Mutating an antibody against a bacterial anti-sigma factor antagonist

The target was a bacterial anti-sigma factor antagonist, a type of protein that helps regulate transcription. The site was a largely helical surface bordered by loops, and the binder was an antibody Fv.

The target sequence: MGAILNTTAFVSDKVQTNGDISVIKVKGYLDATTSEELDSKIDEMLKAKHFNIIVDLHEVEYVSSMGWGVFLSKIRDVRMNDGDLKLARMQPDVYEVYRVLEFELFLKSYDTLAEAIAGFSRNGHAIS

The starting antibody: VH: EVQLQQSGVELVRAGSSVKMSCKASGYTFTSYDMNWVKQRPGQGLEWIGYNNPRNGYATYNEKFKGKTTLTVDKSSNTAYMQLRSLTSEDSAVYFCARNGERVILDAMEYWGQGTTLTVSS VL: DIQMTQIPSSLSASLGDRVSISCRASQDVYQFLNWYQQKPDGTIKLLIYFANKLLSGVPSRFSGSGSGTDYSLTISNLEQEDIATYFCQQNLNFPYTFGGGTKLEIK

Folding the sequences together gives this model.
């Protein structure tokens, strides 16, 4: 069973961003139900003009096709608003799917929350 | 070798119920979701839903919620589908199908041979 | 619900031919598109997942392509064993939905 544990918004001391950085923490299985909840949560953030999003996957054991679909469908809207949707702290089995299916072509992933936050830096985006 | 062995042909009267089985072998039963799919004669495929055999929870296509009950028995590695209040529209072949490995993203990799249900008036 | 439209509904071709089957989704399915083969005896096999990934053991003459709402299955160098009905299926959202099928016959 999966759950969205919390969402935290903040202003980073270490990077300049257009608006707050939001971290959504998820636990367990990103199954059909949890994926719908995540989809709705991201829609709420977009309406509130929060376009700098990190999904923390540290406690996520499994991501269903629907869960990946949320990431792939929402990142288009987020990037159209000069933001990004970043994944952080994937467990090895989840990361293997990310690699094998070449999701890195669309979604950025980081080993730590600090690295994901730093990834909103203009220098990181401009080089890539 | 992964195998899904479905129960045999069912001939039943309208208004009754039927319960068909899908016995799994060759893998850890609790590690993969089990789907059910309907195929009416000369028609395409309809997804009915799936069980998570670890916890027994089922997810249904809304079209089938009032018609079907999906269950599992971990001790016998068997998934079951019960259809109730049968009508001629329930006459079909019913397949069980197991999700593939995680990198296959919930595609249905292994299929049973199908159970043919005929509902007579 | 995401509707899947398959074209053509039936197809007749010669051994050695190259054929393509079209599958159109009512909305973007982000590559969550699978192809299945149903042989005349009724048995069903997965051929392709995630639009273009060939399942291990499936002959390389099968290929998948497409993006957004438009996807294709291509079979090159048709063989007798390819007589079957082919179905596309999206697994992005519940309910999972299938195309209407394409019945392939060899002349």
């Amino acid at each position: 069973m999966g759950a969205i544990l919390n969402t935290t918004a903040f202003v980073s001391d270490k990077v300049q961003t257009n608006g707050d950085i939001s971290v959504i923490k998820v636990k367990g299985y990103l199954d059909a139900t949890t994926s719908e909840e995540l989809d709705s949560k991201i829609d709420e953030m977009l309406k509130a003009k929060h376009f700098n999003i990190i999904v923390d996957l540290h406690e996520v054991e499994y991501v269903s096709s629907m869960g990946w679909g949320v990431f792939l469908s929402k990142i288009r809207d987020v990037r159209m608003n000069d933001g990004d949707l970043k994944l952080a702290r994937m467990q090895p089995d989840v990361y293997e799917v990310y690699r094998v299916l070449e999701f890195e072509l669309f979604l950025k992933s980081y080993d730590t929350l600090a690295e994901a936050i730093a990834g909103f830096s203009r220098n990181g985006h401009a080089i890539s | 070798e992964v195998q899904l062995q479905q129960s045999g042909v069912e001939l039943v009267r309208a208004g009754s119920s039927v319960k068909m089985s899908c016995k799994a072998s060759g893998y850890t039963f609790t590690s993969y979701d089990m789907n059910w799919v309907k195929q009416r004669p000369g028609q395409g495929l309809e997804w009915i839903g799936y069980n998570n055999p670890r916890n027994g929870y089922a997810t249904y296509n809304e079209k089938f919620k009032g018609k079907t009950t999906l269950t599992v028995d971990k001790s016998s590695n068997t998934a079951y589908m019960q259809l109730r209040s049968l009508t001629s529209e329930d006459s079909a072949v019913y397949f069980c199908a197991r999700n593939g490995e995680r990198v296959i993203l919930d595609a249905m990799e292994y299929w049973g041979q199908g159970t043919t249900l005929t509902v007579s008036s | 619900d995401i509707q899947m439209t398959q074209i053509p509904s039936s197809l007749s071709a010669s051994l050695g031919d190259r054929v393509s089957i079209s599958c159109r989704a009512s909305q973007d399915v982000y590559q969550f598109l699978n192809w299945y083969q149903q042989k005349p005896d009724g048995t069903i096999k997965l051929l392709i997942y995630f639009a273009n990934k060939l399942l291990s053991g499936v002959p390389s003459r099968f290929s998948g392509s497409g993006s957004g709402t438009d996807y294709s299955l291509t079979i090159s160098n048709l063989e007798q064993e390819d007589i079957a009905t082919y179905f596309c299926q999206q697994n992005l959202n519940f309910p999972y939905t299938f195309g209407g099928g394409t019945k392939l016959e060899i002349k």

Numbering runs sequentially along each chain. Antibody residues are marked VH or VL, and unmarked residues belong to the target. One helical stretch of the site ran from Ser65 to Arg76 and another from Glu96 to Phe103, with Tyr62 in a loop nearby. Every structure and outcome here was computed, and no affinity was measured. Each step mutated the running best, initially the starting antibody, and was compared with it.

Step 1 was VL Tyr30Asn, in CDR-L1. The tyrosine lay against Leu72, Ser73 and Arg76 and hydrogen-bonded to that arginine. The predicted consequence was greatly weakened binding, and the mutation was dropped. The variant could not be placed reliably on the target. Asparagine can form hydrogen bonds, but it probably lacked the reach and broad face of the ring.

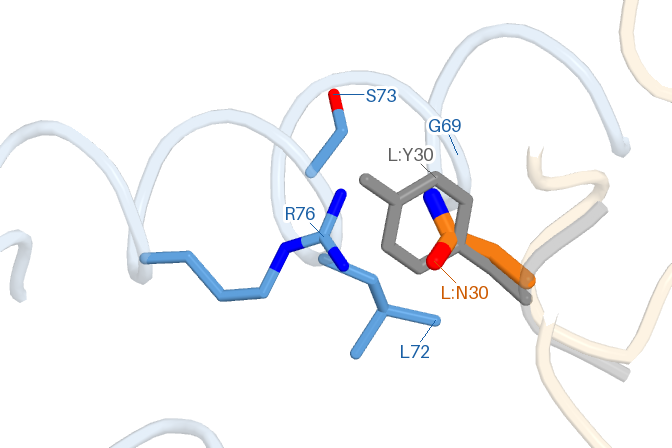
VL Tyr30Asn, with the old side chain in gray, the new one in orange, and the target's Gly69, Leu72, Ser73 and Arg76 in blue. The close-ups each come from a single predicted structure, whose polar contacts are dashed; the discussion ignores those that don't recur across predictions.

Step 2, VH Asp106Ser, changed a CDR-H3 residue that hydrogen-bonded to Tyr62 and to the side chain and backbone of Ser65. The change was predicted to be strongly unfavorable and was discarded. No dependable model of the complex emerged. A short, neutral serine was presumably a poor substitute for a carboxylate, which can accept hydrogen bonds from several directions.

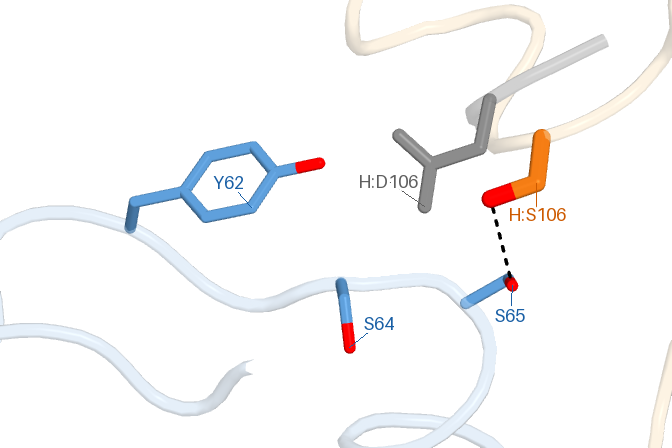
VH Asp106Ser beside Tyr62, Ser64 and Ser65.

Step 3 paired VH Val103Thr with VL Asn93Ser. The valine, in CDR-H3, rested on Val97, while the asparagine, in CDR-L3, only grazed Met66. In the predictions, the variant looked like a better binder, and it became the running best.

The threonine touched Val100 as well as Val97, and the serine remained marginal. Elsewhere, VH Leu105 picked up Phe103 and VL Phe50 lost Leu101. Threonine keeps valine's branched shape while adding a hydroxyl, which may suit a partly exposed hydrophobic patch, but neither mutation was tested alone, so neither can take the credit.

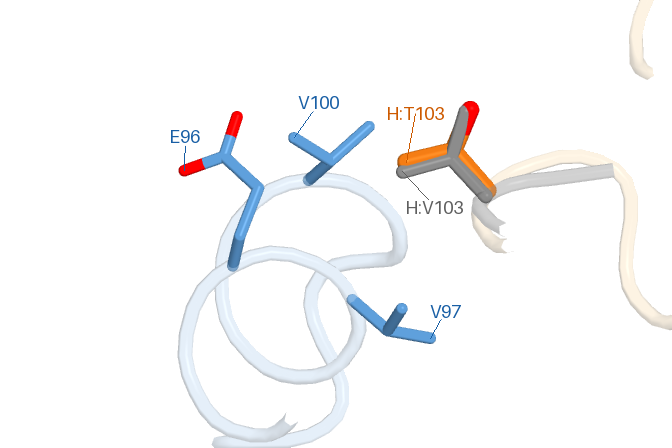
VH Val103Thr near Glu96, Val97 and Val100.

Step 4 was VH Tyr57Val, in CDR-H2. This tyrosine had touched Met1 in the starting complex but had no consistent partner in the running best. Predicted binding was essentially preserved, and the tyrosine stayed. Valine found no lasting contact either, suggesting that the position contributed little.

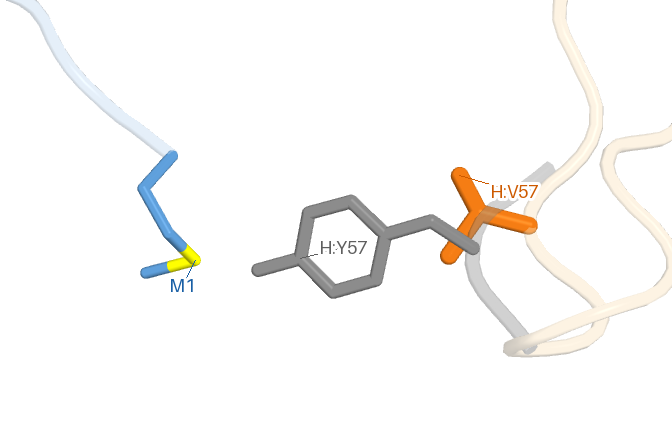
VH Tyr57Val shown with Met1.

Step 5 combined VH Leu105Val and VL Phe50Trp. The CDR-H3 leucine sat against Leu101 and Phe103, and the CDR-L2 phenylalanine also met Phe103. The pair was computed to be highly unfavorable and was set aside. The binding arrangement became uncertain. Shortening one side chain and enlarging the other may have spoiled their shared fit around Phe103, although either could have been responsible alone.

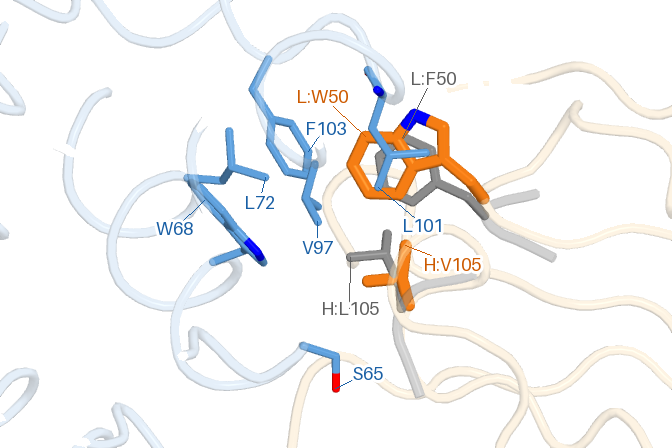
VH Leu105Val and VL Phe50Trp with Trp68, Leu72, Val97, Leu101 and Phe103.

Step 6, VH Thr103Glu, replaced the threonine that lay on Val97 and Val100. The modelled variant looked like a far worse binder than the running best, so threonine remained. There was no trustworthy placement to inspect. Glutamate would bring a negative charge onto a hydrophobic patch close to Glu96, a likely mismatch that neither valine nor threonine presented.

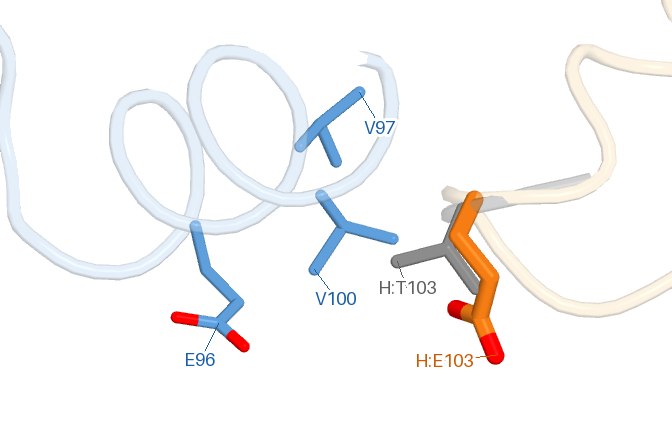
VH Thr103Glu with Glu96, Val97 and Val100.

Step 7 introduced VH Leu105Pro and VL Phe94Leu. The leucine contacted Leu101 and Phe103, while the phenylalanine, in CDR-L3, covered Ala32 and Met66. Together they left predicted binding about where it was, and neither was carried forward.

The proline kept Leu101 but not Phe103, and VL Leu94 retained Ala32 and Met66. VL Phe32 gave up Gly69 and Leu72 and gained Phe103, while VH Thr103 reached Glu96 and VH Asp106 reached Ser64. The gains and losses may have roughly cancelled.

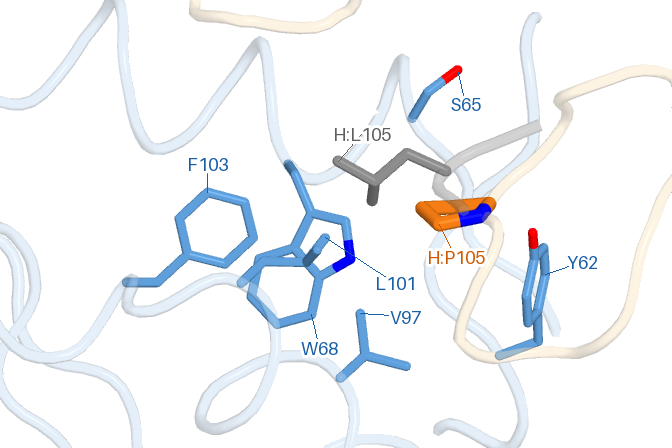
VH Leu105Pro among Tyr62, Trp68, Val97, Leu101 and Phe103.

Step 8 was VL Phe32Tyr. This CDR-L1 ring nestled against Ser65, Trp68, Gly69 and Leu72, where the glycine's lack of a side chain left room on the helix. The mutation was predicted to be very unfavorable and was not kept. The model no longer settled on a convincing complex. Tyrosine adds only a hydroxyl, so the likely problem was crowding or burial of a polar group without a partner.

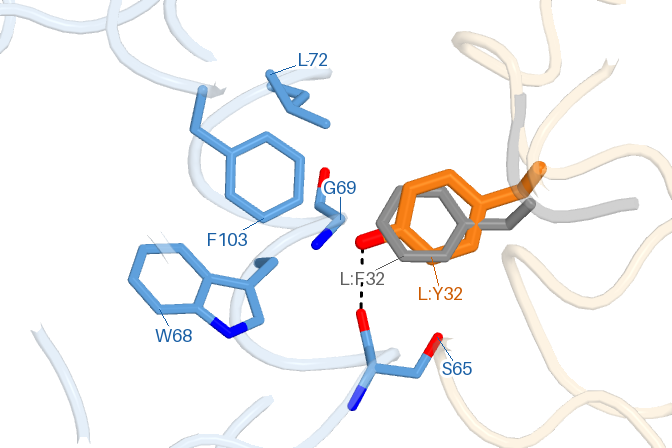
VL Phe32Tyr with Ser65, Trp68, Gly69, Leu72 and Phe103.

Step 9, VL Phe32Ile, exchanged the same ring for a branched aliphatic side chain. By prediction, this variant was neither a better nor a worse binder, and phenylalanine stayed. Isoleucine only brushed Ser65, Trp68, Gly69 and Leu72, while VH Thr103 gained contact with Glu96. Apparently a smaller nonpolar residue could serve here, even with a looser fit.

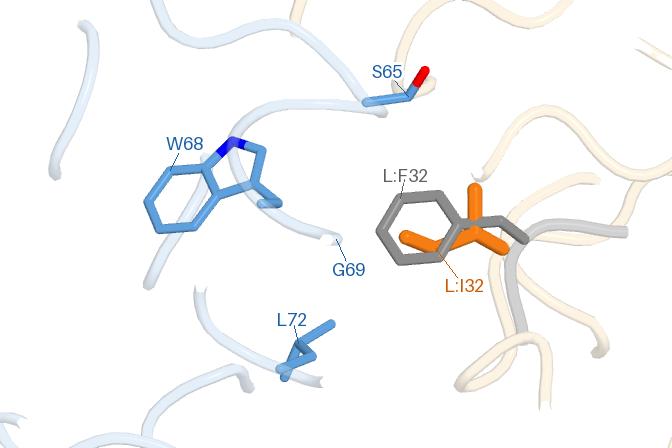
VL Phe32Ile facing Ser65, Trp68, Gly69 and Leu72.

Step 10 put proline in place of that helix-facing ring, giving VL Phe32Pro. The expected consequence was much weaker binding, and the mutation was rejected. No reliable binding geometry was found. Since isoleucine had been tolerated, losing the aromatic ring was an unlikely explanation by itself. Proline also removes a backbone NH and restricts the chain, which may have distorted CDR-L1.

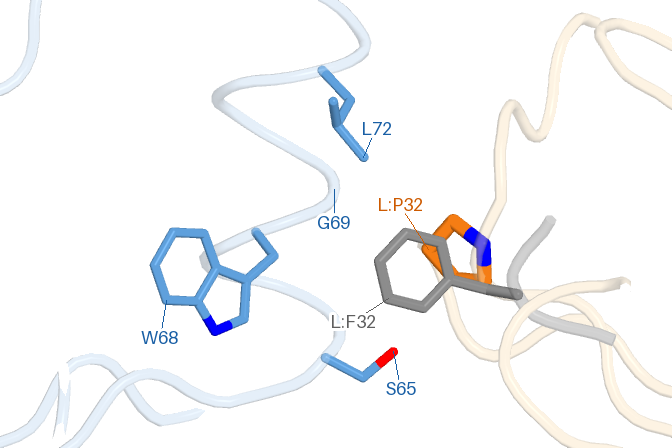
VL Phe32Pro against Ser65, Trp68, Gly69 and Leu72.

Step 11 was VL Asn91Ser, at a CDR-L3 residue whose backbone hydrogen-bonded to Ser65. This was computed to be sharply unfavorable, and asparagine was retained. The variant's position on the target was unresolved. Serine has the same backbone groups, so the contact did not explain the result. The asparagine side chain may have helped hold the loop in shape.

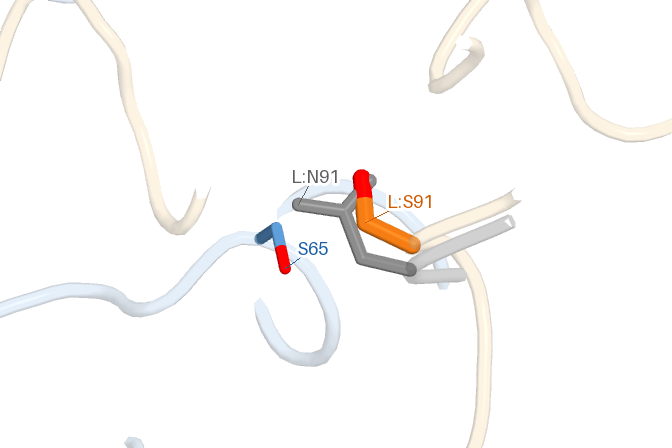
VL Asn91Ser next to Ser65.

Step 12, VL Tyr30Asp, returned to the tyrosine that lay along Leu72 and Ser73 and hydrogen-bonded to Arg76. The variant looked like a much poorer binder in the calculations and was dropped. It gave no credible complex. Aspartate could in principle pair with Arg76, but its resemblance in outcome to asparagine suggested that a short polar side chain, charged or not, could not replace the ring's packing.

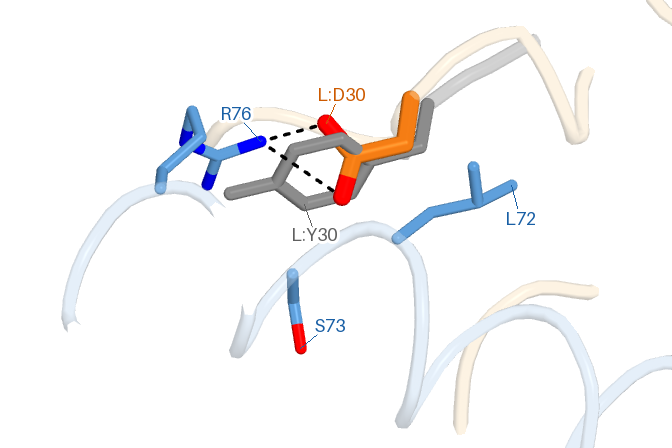
VL Tyr30Asp alongside Leu72, Ser73 and Arg76.

Step 13 repeated VH Asp106Ser, now with the mutations from step 3 present. The aspartate still hydrogen-bonded to Tyr62 and Ser65. Predicted binding again weakened greatly, and aspartate stayed. This time the contacts could be examined: serine made only glancing contact with Tyr62 and Ser65, the hydrogen bonds were gone, and VH Leu105 lost Phe103. The carboxylate probably helped seat the surrounding loop.

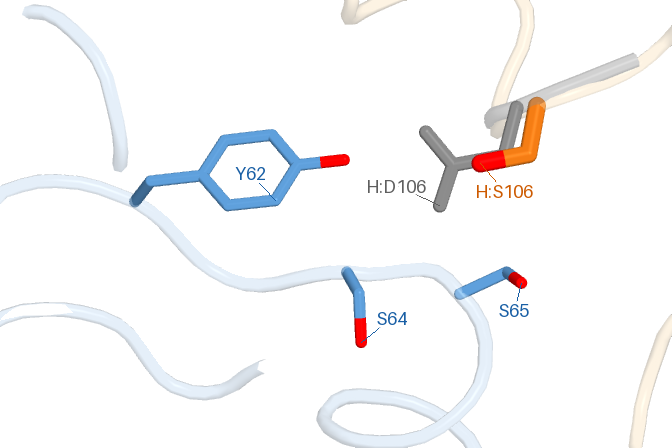
VH Asp106Ser in the updated antibody, with Tyr62, Ser64 and Ser65.

Step 14 was VH Arg54Leu, at a CDR-H2 arginine with no persistent target contact. The mutation was predicted to be strongly unfavorable and was discarded. Leucine had no regular partner either, so the contacts left the result unexplained. A fleeting polar interaction or a longer-range effect of the positive charge was possible.

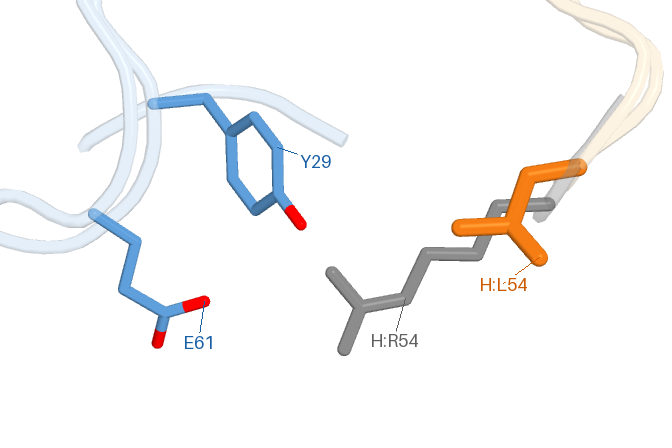
VH Arg54Leu shown with Tyr29 and Glu61.

Step 15, VL Asp28Gly, removed a CDR-L1 side chain that formed a salt bridge with Arg76. The resulting variant was expected to bind far worse than the running best, which stood. Its placement on the target was doubtful. Glycine could not supply the charge pairing and may also have made the loop too flexible.

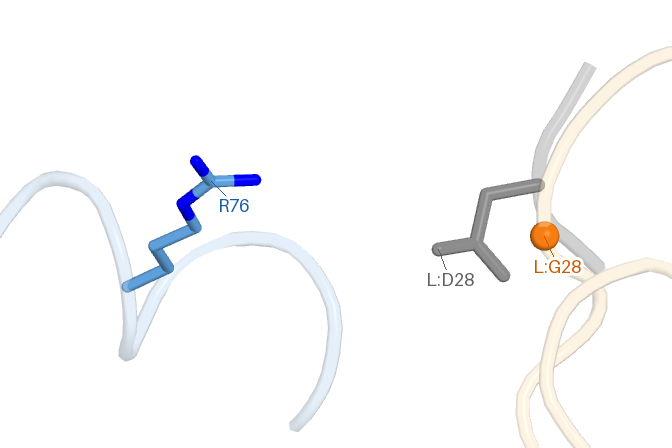
VL Asp28Gly opposite Arg76.

Step 16 was VH Arg102Pro, in CDR-H3. The arginine leaned on Tyr62 and hydrogen-bonded to the backbone of Glu61. Predicted binding strengthened, making this the new running best.

Proline kept the Tyr62 contact without the bond to Glu61, and VH Asp106 lost its hydrogen bond to the Ser65 side chain. Those losses did not account for a gain. Proline's ring can pack well on an aromatic face, and its rigidity may have steadied CDR-H3 in a suitable shape.

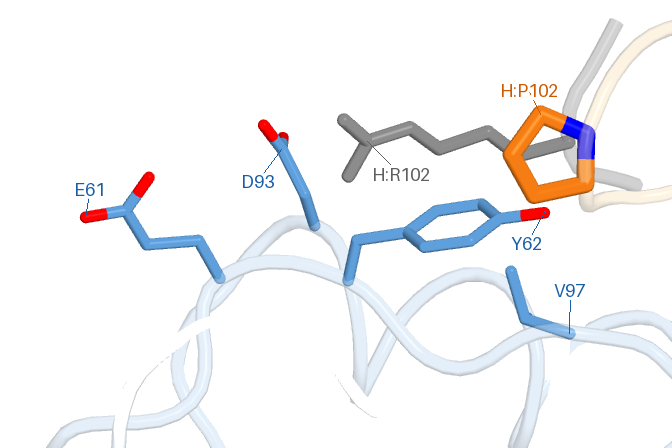
VH Arg102Pro with Glu61, Tyr62, Asp93 and Val97.

Step 17, VL Phe94Val, shrank the side chain covering Ala32 and Met66. The change was predicted to be favorable and was carried forward. Valine kept those partners, VH Tyr50 gained a hydrogen bond to the backbone of Ala32, and VH Thr103 renewed a contact with Val100 that had lapsed. The compact side chain may have let the target settle closer. Leucine had brought no gain here, although it was only tested alongside another mutation.

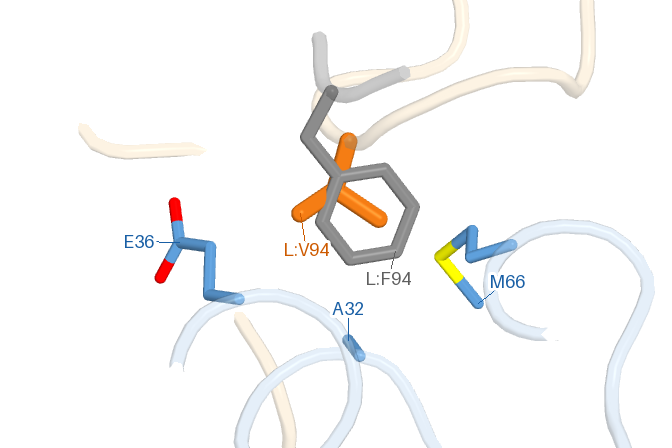
VL Phe94Val near Ala32, Glu36 and Met66.

That variant was the best overall. It carried VH Arg102Pro, VH Val103Thr, VL Asn93Ser and VL Phe94Val, and was predicted to bind far better than the starting antibody, with a confidently modelled interface.

The final sequence: VH: EVQLQQSGVELVRAGSSVKMSCKASGYTFTSYDMNWVKQRPGQGLEWIGYNNPRNGYATYNEKFKGKTTLTVDKSSNTAYMQLRSLTSEDSAVYFCARNGEPTILDAMEYWGQGTTLTVSS VL: DIQMTQIPSSLSASLGDRVSISCRASQDVYQFLNWYQQKPDGTIKLLIYFANKLLSGVPSRFSGSGSGTDYSLTISNLEQEDIATYFCQQNLSVPYTFGGGTKLEIK

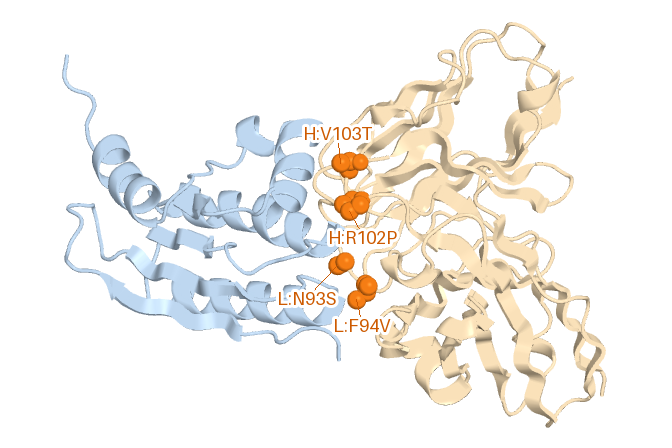
The final complex, with the target in pale blue, the antibody in pale orange, and side chains that differ from the start as orange spheres.

For this target, the predictions favored a few polar anchors among well-fitted nonpolar contacts. Aspartate at VH 106 served Tyr62 and the backbone of Ser65, with VL Asn91 also bonding to Ser65. Arg76 was best met by aspartate at VL 28 and the tyrosine ring at VL 30. Arginine at VH 54 was also preferred, and in the final model it hydrogen-bonded to Tyr29.

The helix around Gly69 suited phenylalanine or isoleucine at VL 32, while Leu101 and Phe103 were covered by VH Leu105, with help from VL Phe50 and VL Lys53. Compact residues were favored elsewhere: proline at VH 102 on Tyr62, valine at VL 94 on Ala32 and Met66, and a small, uncharged side chain at VH 103 on Val97 and Val100.

The predictions argued against shrinking the polar anchors, putting a negative charge at VH 103, using tyrosine or proline at VL 32, and combining valine at VH 105 with tryptophan at VL 50.